The target was the regulatory protein RecX from Bifidobacterium dentium: MRLIDDEAYAQSAVRYCAARLMGRRGAVTELTRKGVDRVLAQRVCAEADSRGVFDDAAWELGRRTARKTAGMDLEVRRRRLWSAGGRKGHNPEILREIAQELFVEERD

The starting nanobody, numbered sequentially along its chain, was: EVQLVESGGGLVQAGGSLGLSCSASGLIVSTVANGWYRQAPGKQREFVARILRSGSTSYADTVKGRFTISRDNAKNTVYLQMNSLKPEDTAVYYCSSVTLSGDEYWGQGTLVTVSS

The two are predicted to dock like this:
Amino acid sequence: MRLIDDEAYAQSAVRYCAARLMGRRGAVTELTRKGVDRVLAQRVCAEADSRGVFDDAAWELGRRTARKTAGMDLEVRRRRLWSAGGRKGHNPEILREIAQELFVEERD
Amino acid sequence: EVQLVESGGGLVQAGGSLGLSCSASGLIVSTVANGWYRQAPGKQREFVARILRSGSTSYADTVKGRFTISRDNAKNTVYLQMNSLKPEDTAVYYCSSVTLSGDEYWGQGTLVTVSS
Repeated sequence: MRLIDDEAYAQSAVRYCAARLMGRRGAVTELTRKGVDRVLAQRVCAEADSRGVFDDAAWELGRRTARKTAGMDLEVRRRRLWSAGGRKGHNPEILREIAQELFVEERD
Repeated sequence: EVQLVESGGGLVQAGGSLGLSCSASGLIVSTVANGWYRQAPGKQREFVARILRSGSTSYADTVKGRFTISRDNAKNTVYLQMNSLKPEDTAVYYCSSVTLSGDEYWGQGTLVTVSS
């Protein structure tokens, strides 16, 4: 069945997008670019979102960005997070949460 | 050295409850973000719950309303209370901590089996 093959392909593509630290919006765009039907792409990404797949990807992006920008001025570090998160299509609300948690001055 | 040790896993009937603990040493749980993840056999590890330094919590949609993450700073321990358990909650559960520098620490995991 063509639909069953499309479902399996879409599921694999979402896992690929998550491994590349894409957010939900970025993953839907990528799946449609790869030829997945838009309705199917939106559904499989919503299902992954409900399991926390994109939450986890955003936090991994945040952790990597925090490590890569260690020692820089805080404003530069935050700008780097917003730029990287935007490019990957992450939800601004989760990026703000990550910034507030990982991109602050350390208290002694 | 940082060490996270999970405990509390076991076999429980569907509909039942189970509480997990994560004891930390080498870091102070109130100074980091703490989380719980789980991995079922043959599947990728997935996010379950997170508690931030502020005390704010977040959950995967699949566990909202059933699971509660909390923290006891005096015992340097993070908890996951799991209620209304379902067979699909069967997994190895891992606690994690994320520092301000972005370093991530993991426990060795504790097995939770939910029988029908």

All structures and outcomes here are computed predictions, not measurements.

Trial 1, V98Q+G102Y, scored far below the starting design. In the binder's CDR3, V98 had rested against target R63 and L102, and the backbone of G102 had hydrogen-bonded to target R67. The variant had no reliable pose, so the loss could not be traced to either mutation.

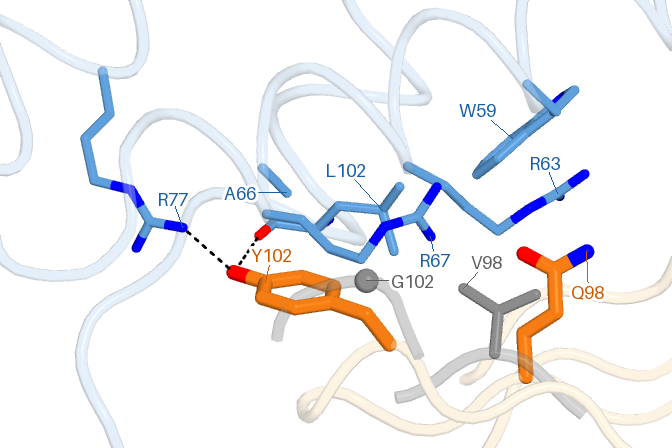
V98Q+G102Y near target R63, R67 and L102, with old side chains gray, new ones orange and target residues blue. Throughout, dashed lines are the polar contacts of just the one model drawn; the discussion ignores those that don't recur across predictions.

Trial 2, R53V, was also predicted to bind far worse. This CDR2 arginine had held target E101 through a salt bridge, packing and hydrogen bonds involving both backbones. Valine is short and uncharged, and the model could no longer place the binder with confidence, suggesting that the arginine was an anchor.

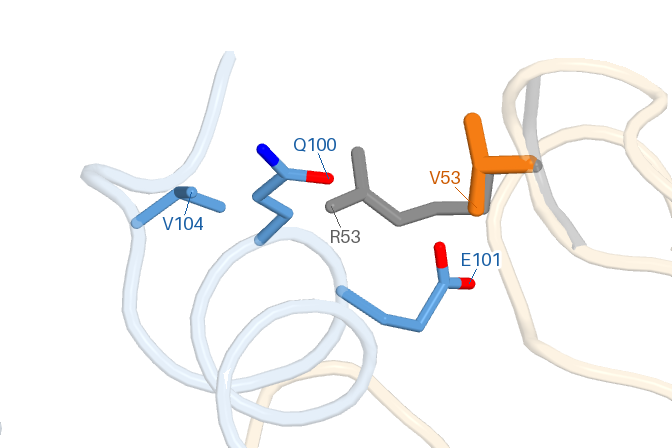
R53V laid onto the earlier pose, beside target Q100, E101 and V104.

Trial 3, V98F, ranked far higher and became the current lead. The phenylalanine kept the packing on target R63 but not on L102, while binder framework residue Y37 gained a hydrogen bond to target D56. An aromatic ring offers arginine a broad, electron-rich face, which may explain why it outdid valine.

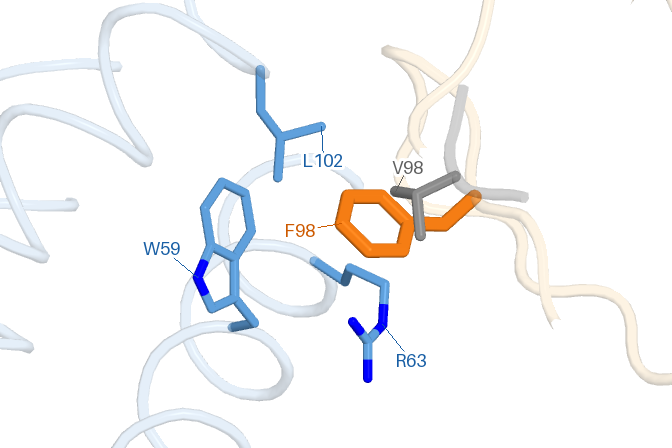
V98F with target W59, R63 and L102.

In trial 4, T99W+L100R scored above the current lead and replaced it. CDR3 position 99 only grazed target L102 before and after, whereas R100 added packing on L102 to the leucine's contact with target E106. A positive side chain plausibly suited this acidic tail, though neither mutation was tested alone. In the binder's framework, Q44 reached target V53 and F47 formed a backbone hydrogen bond with target G52, while Y37 lost its hydrogen bond.

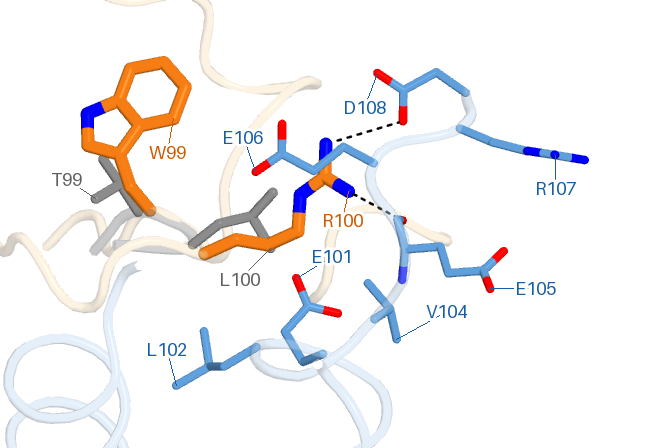
T99W+L100R beside target L102, V104, E105 and E106.

Trial 5, R50Y+S101D, was strongly disfavored by the calculation. In CDR2, tyrosine still lay against target W59 but exchanged the arginine's salt bridge with target D55 for a hydrogen bond to target E97. In CDR3, D101 paired with target R77 in place of serine's backbone hydrogen bond to target R67. The new polar contacts apparently did not make up for those surrendered.

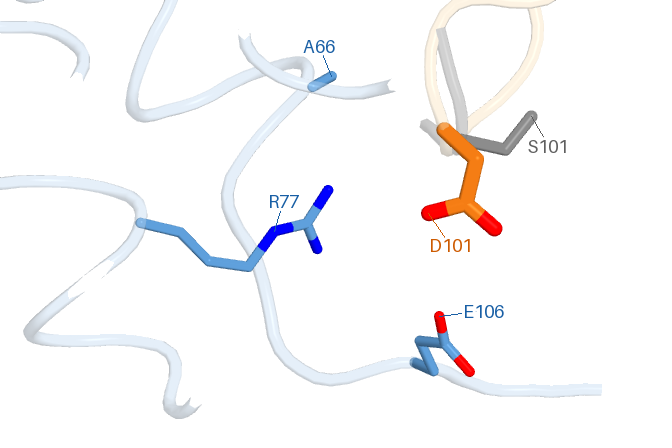
S101D with target A66, R77 and E106.

Trial 6, V32L+L52I, ranked lower than the current lead. CDR1 position 32 remained at the fringe of target E101. In CDR2, L52 had touched target W59, E97 and E101, but isoleucine retained only E101. Branching closer to the backbone may have fitted less well, although the framework also lost contacts through Q44 and F47.

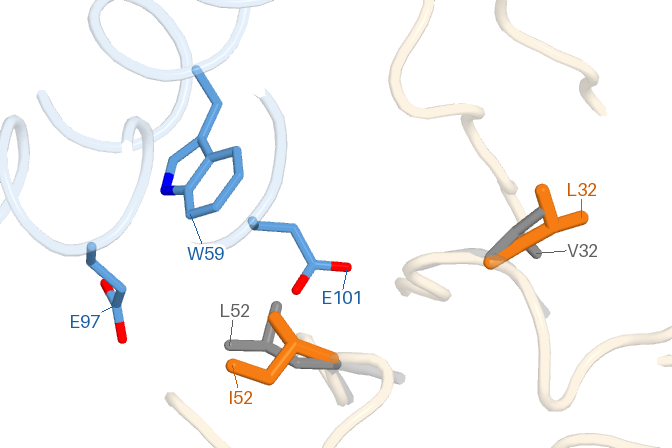
V32L+L52I near target W59, E97 and E101.

With S58R+E104A, trial 7 was predicted to bind better and became the current lead. CDR2 position 58 went from a hydrogen bond with target E97 to packing and a salt bridge. In CDR3, alanine gave up the glutamate's salt bridge to target R63 but still packed there, and it removed a negative charge from beside target E60. Either the new charge pair or the relieved repulsion could have contributed.

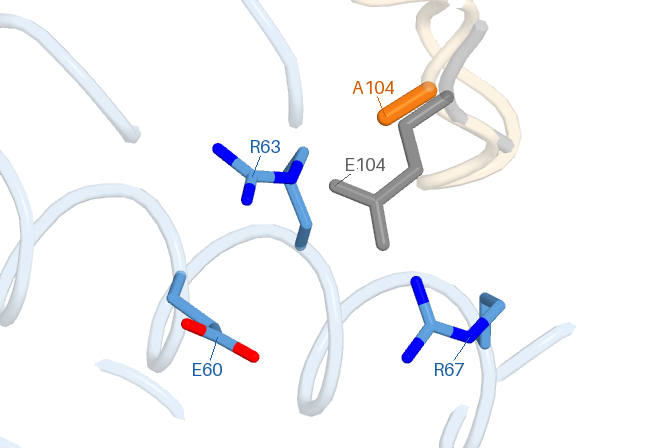
E104A with target E60, R63 and R67.

Trial 8, R50I+R100S, scored far below the current lead. Binder R50 had engaged target D55 and W59, while R100 by now lay along target V104 and E106 and hydrogen-bonded to the backbone of E105. Both replacements were shorter and neutral, and no dependable pose emerged to show which mattered more.

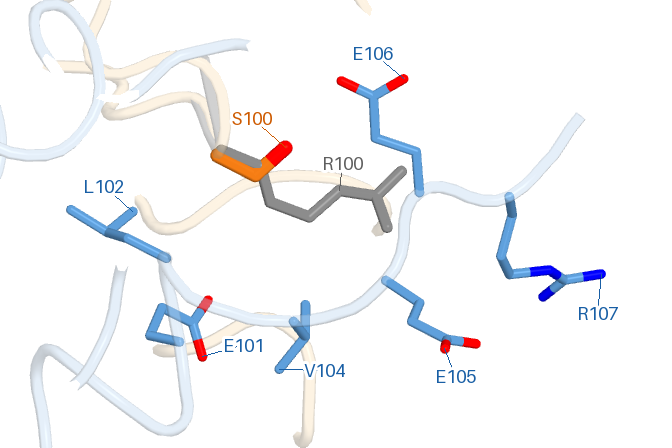
R100S laid onto the earlier pose, near target V104, E105 and E106.

Trial 9, R50W+L52A, was inferior by the score. Tryptophan preserved packing on target W59 but could not form the salt bridge to D55, and alanine barely reached target E101, which leucine had covered. Framework R45 also lost its salt bridge with target E60. CDR2 thus gave up both charge pairing and surface contact.

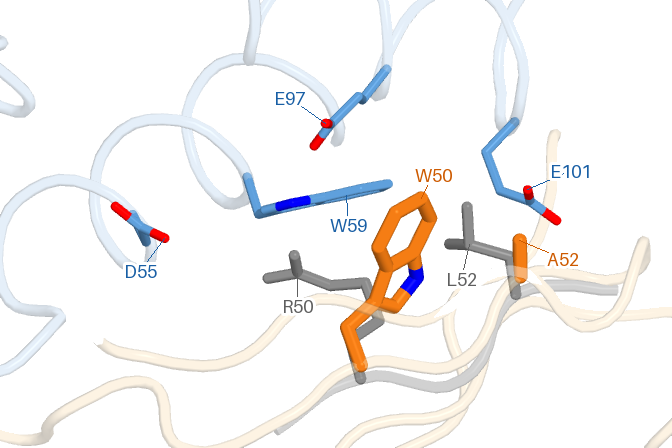
R50W+L52A with target D55, W59 and E101.

Trial 10, R58S+R100L, restored two starting residues and ranked far lower. Serine hardly touched target E97, and leucine merely brushed target E101, L102 and V104, losing the arginine's hold on E105 and E106. Framework contacts with target G52, V53 and E60 also disappeared, suggesting an effect that spread beyond the mutated loops.

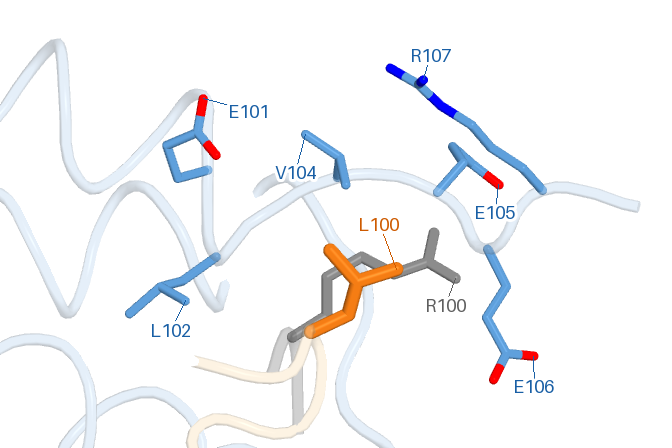
R100L beside target L102, V104, E105 and E106.

The calculation disfavored trial 11, A104N. Asparagine packed on target R63 as alanine had, and binder F47 even gained contact with target D56, so the contacts did not explain the decline. Perhaps the amide paid a cost for shedding water without finding a hydrogen-bond partner.

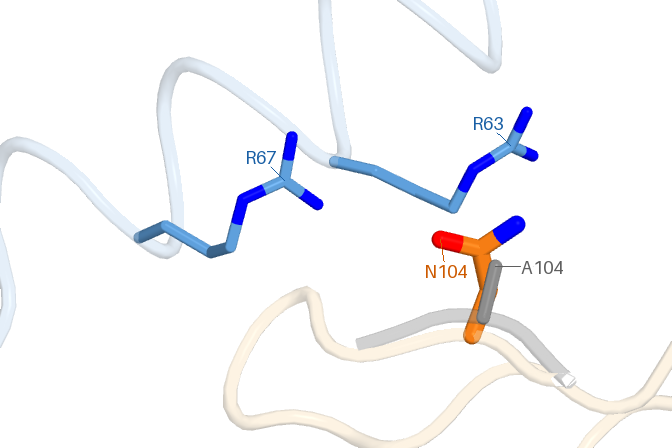
A104N near target R63 and R67.

Trial 12, L52H+F98E, scored about level with the current lead, which stayed in place. Histidine touched target E97 as well as E101. Glutamate still packed on target W59, as the ring had, and formed a salt bridge with target R63, which also gained a hydrogen bond from binder Y37. Meanwhile, binder R45 and R50 lost their salt bridges to target E60 and D55. Gains and losses may have cancelled.

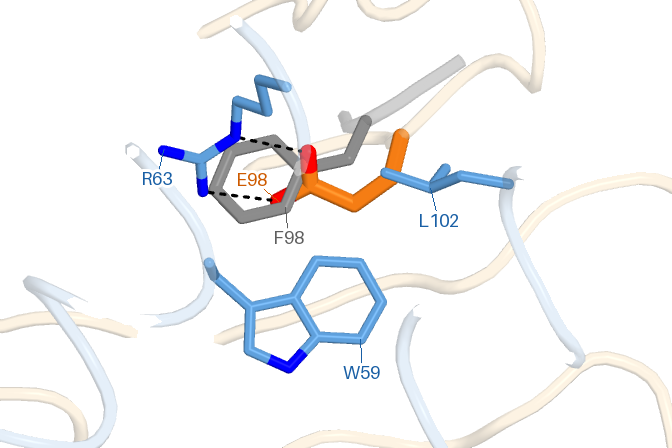
F98E with target W59, R63 and L102.

Trial 13, A33N+R100L, was predicted to bind far worse. In CDR1, alanine had sat against target E101, but asparagine made only glancing contacts there. Leucine kept target V104 while losing E105 and E106. The same framework contacts vanished as in trial 10, pointing to the shared R100L as a likely contributor without isolating it.

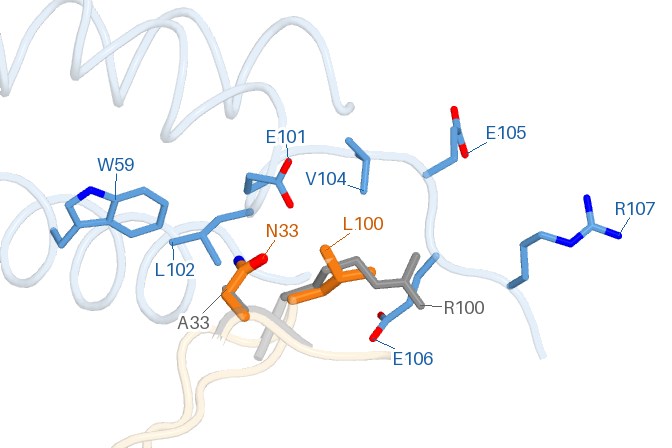
A33N+R100L near target E101, V104, E105 and E106.

Trial 14, R50I+S101I, ranked far below the current lead. Binder position 50 left target D55 and W59 for R51, and position 101 moved from the edge of target A66 and R67 to R15 and A18. Binder R100 and G102 lost their hydrogen bonds too. Such distant new partners suggested that the binder had shifted substantially.

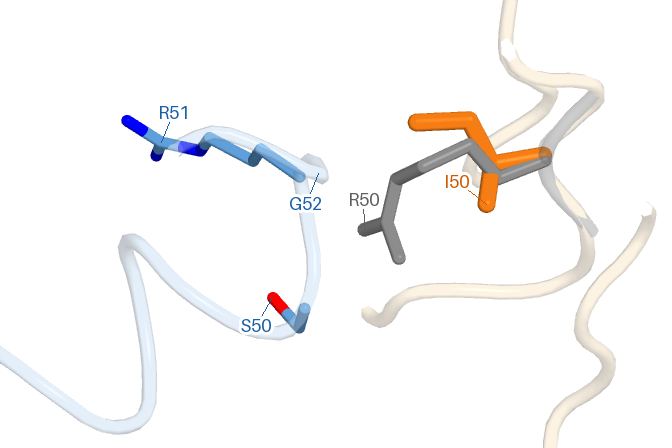
R50I with the old binder laid onto the new pose, near target S50, R51 and G52.

In trial 15, G102S was far inferior by the score. The glycine's backbone had hydrogen-bonded to target R67, whereas serine made no lasting contact, and nearby binder R100 slipped off target E106. Glycine can adopt backbone angles that other residues resist, so even a small side chain may have reshaped this part of CDR3.

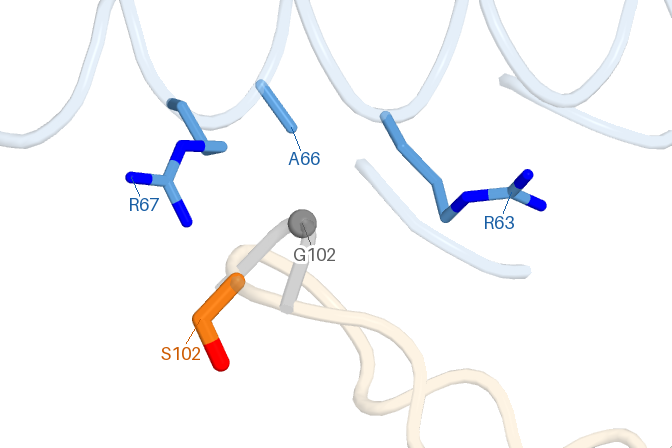
G102S with target R63, A66 and R67.

Trial 16, R50S+G102W, also scored far below the current lead. The binder adopted a different pose, with its new serine hydrogen-bonded to the backbone of target S50 and its tryptophan against target V14, R15, A18 and V53. These contacts replaced those with target D55, W59 and R67, so they probably reflected loss of the original fit.

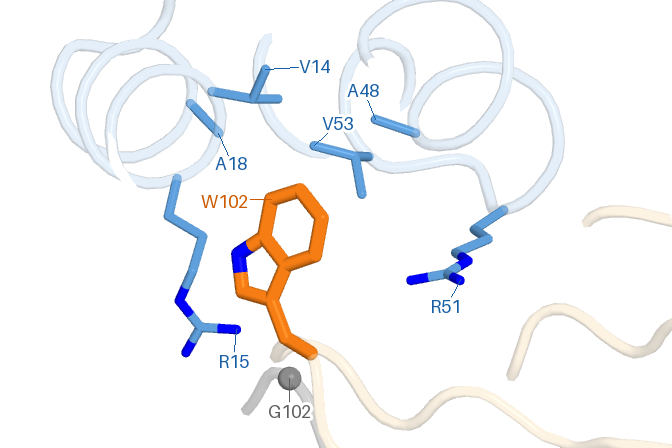
G102W with the old binder laid onto the new pose, near target V14, R15, A18 and V53.

Trial 17, L52I+F98Y, was predicted to bind worse. Isoleucine added contact with target E97 this time, and tyrosine packed on target W59 and R63 as phenylalanine had. The losses lay elsewhere: binder R53 stopped packing on target E101, and G102 switched its hydrogen bond from target R67 to R63. Binder D103 gained a salt bridge to R67, however, leaving no clear explanation in the contacts.

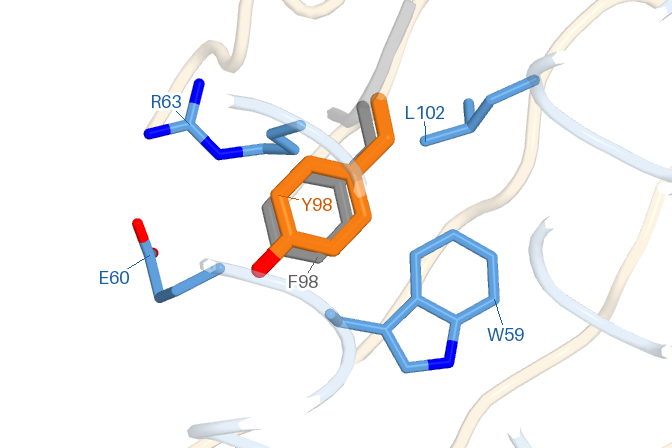
F98Y beside target W59, E60, R63 and L102.

Trial 18, R58K, ranked about the same and was not kept. Lysine retained the positive charge but scarcely touched target E97, where arginine had packed and formed a salt bridge. That close pairing therefore seemed dispensable, hinting that the gain in trial 7 came from general charge complementarity or from E104A.

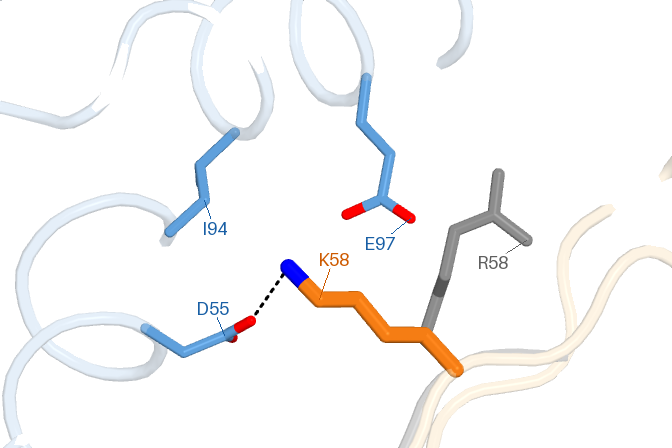
R58K near target D55, I94 and E97.

The best design came from trial 7 and carried S58R+V98F+T99W+L100R+E104A. It ranked far above the start, with a confidently modelled interface: EVQLVESGGGLVQAGGSLGLSCSASGLIVSTVANGWYRQAPGKQREFVARILRSGSTRYADTVKGRFTISRDNAKNTVYLQMNSLKPEDTAVYYCSSFWRSGDAYWGQGTLVTVSS

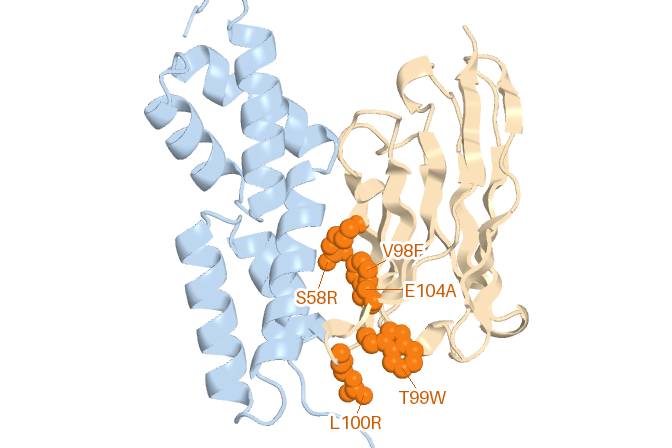
The final complex, with the target pale blue, the binder pale orange and the side chains changed from the start as orange spheres.

The predictions favor a binder that meets this target's acidic residues with long, positive side chains. The clearest case is binder R53 on target E101. Arginine is also preferred at binder position 50, against target D55 and W59, and at position 100, along target V104 to E106, although those positions were only changed alongside others. At position 58, near target E97, lysine serves about as well as arginine.

Around target W59, R63 and R67, the predictions favor phenylalanine at binder position 98, glycine at 102 and a small, neutral alanine at 104. Glutamate at 98 was tolerated together with histidine at 52. Otherwise, the preferred designs keep L52 and A33 against target E101. The framework contributes too, with binder F47, D61 and T62 on target S50 to G52, and R45 paired with target D56 and E60.

The changes to avoid, by these calculations, are neutral replacements for binder arginines 50, 53 and 100, a side chain at 102, and asparagine at 104. New contacts offer little predicted benefit when they come at the expense of these anchors.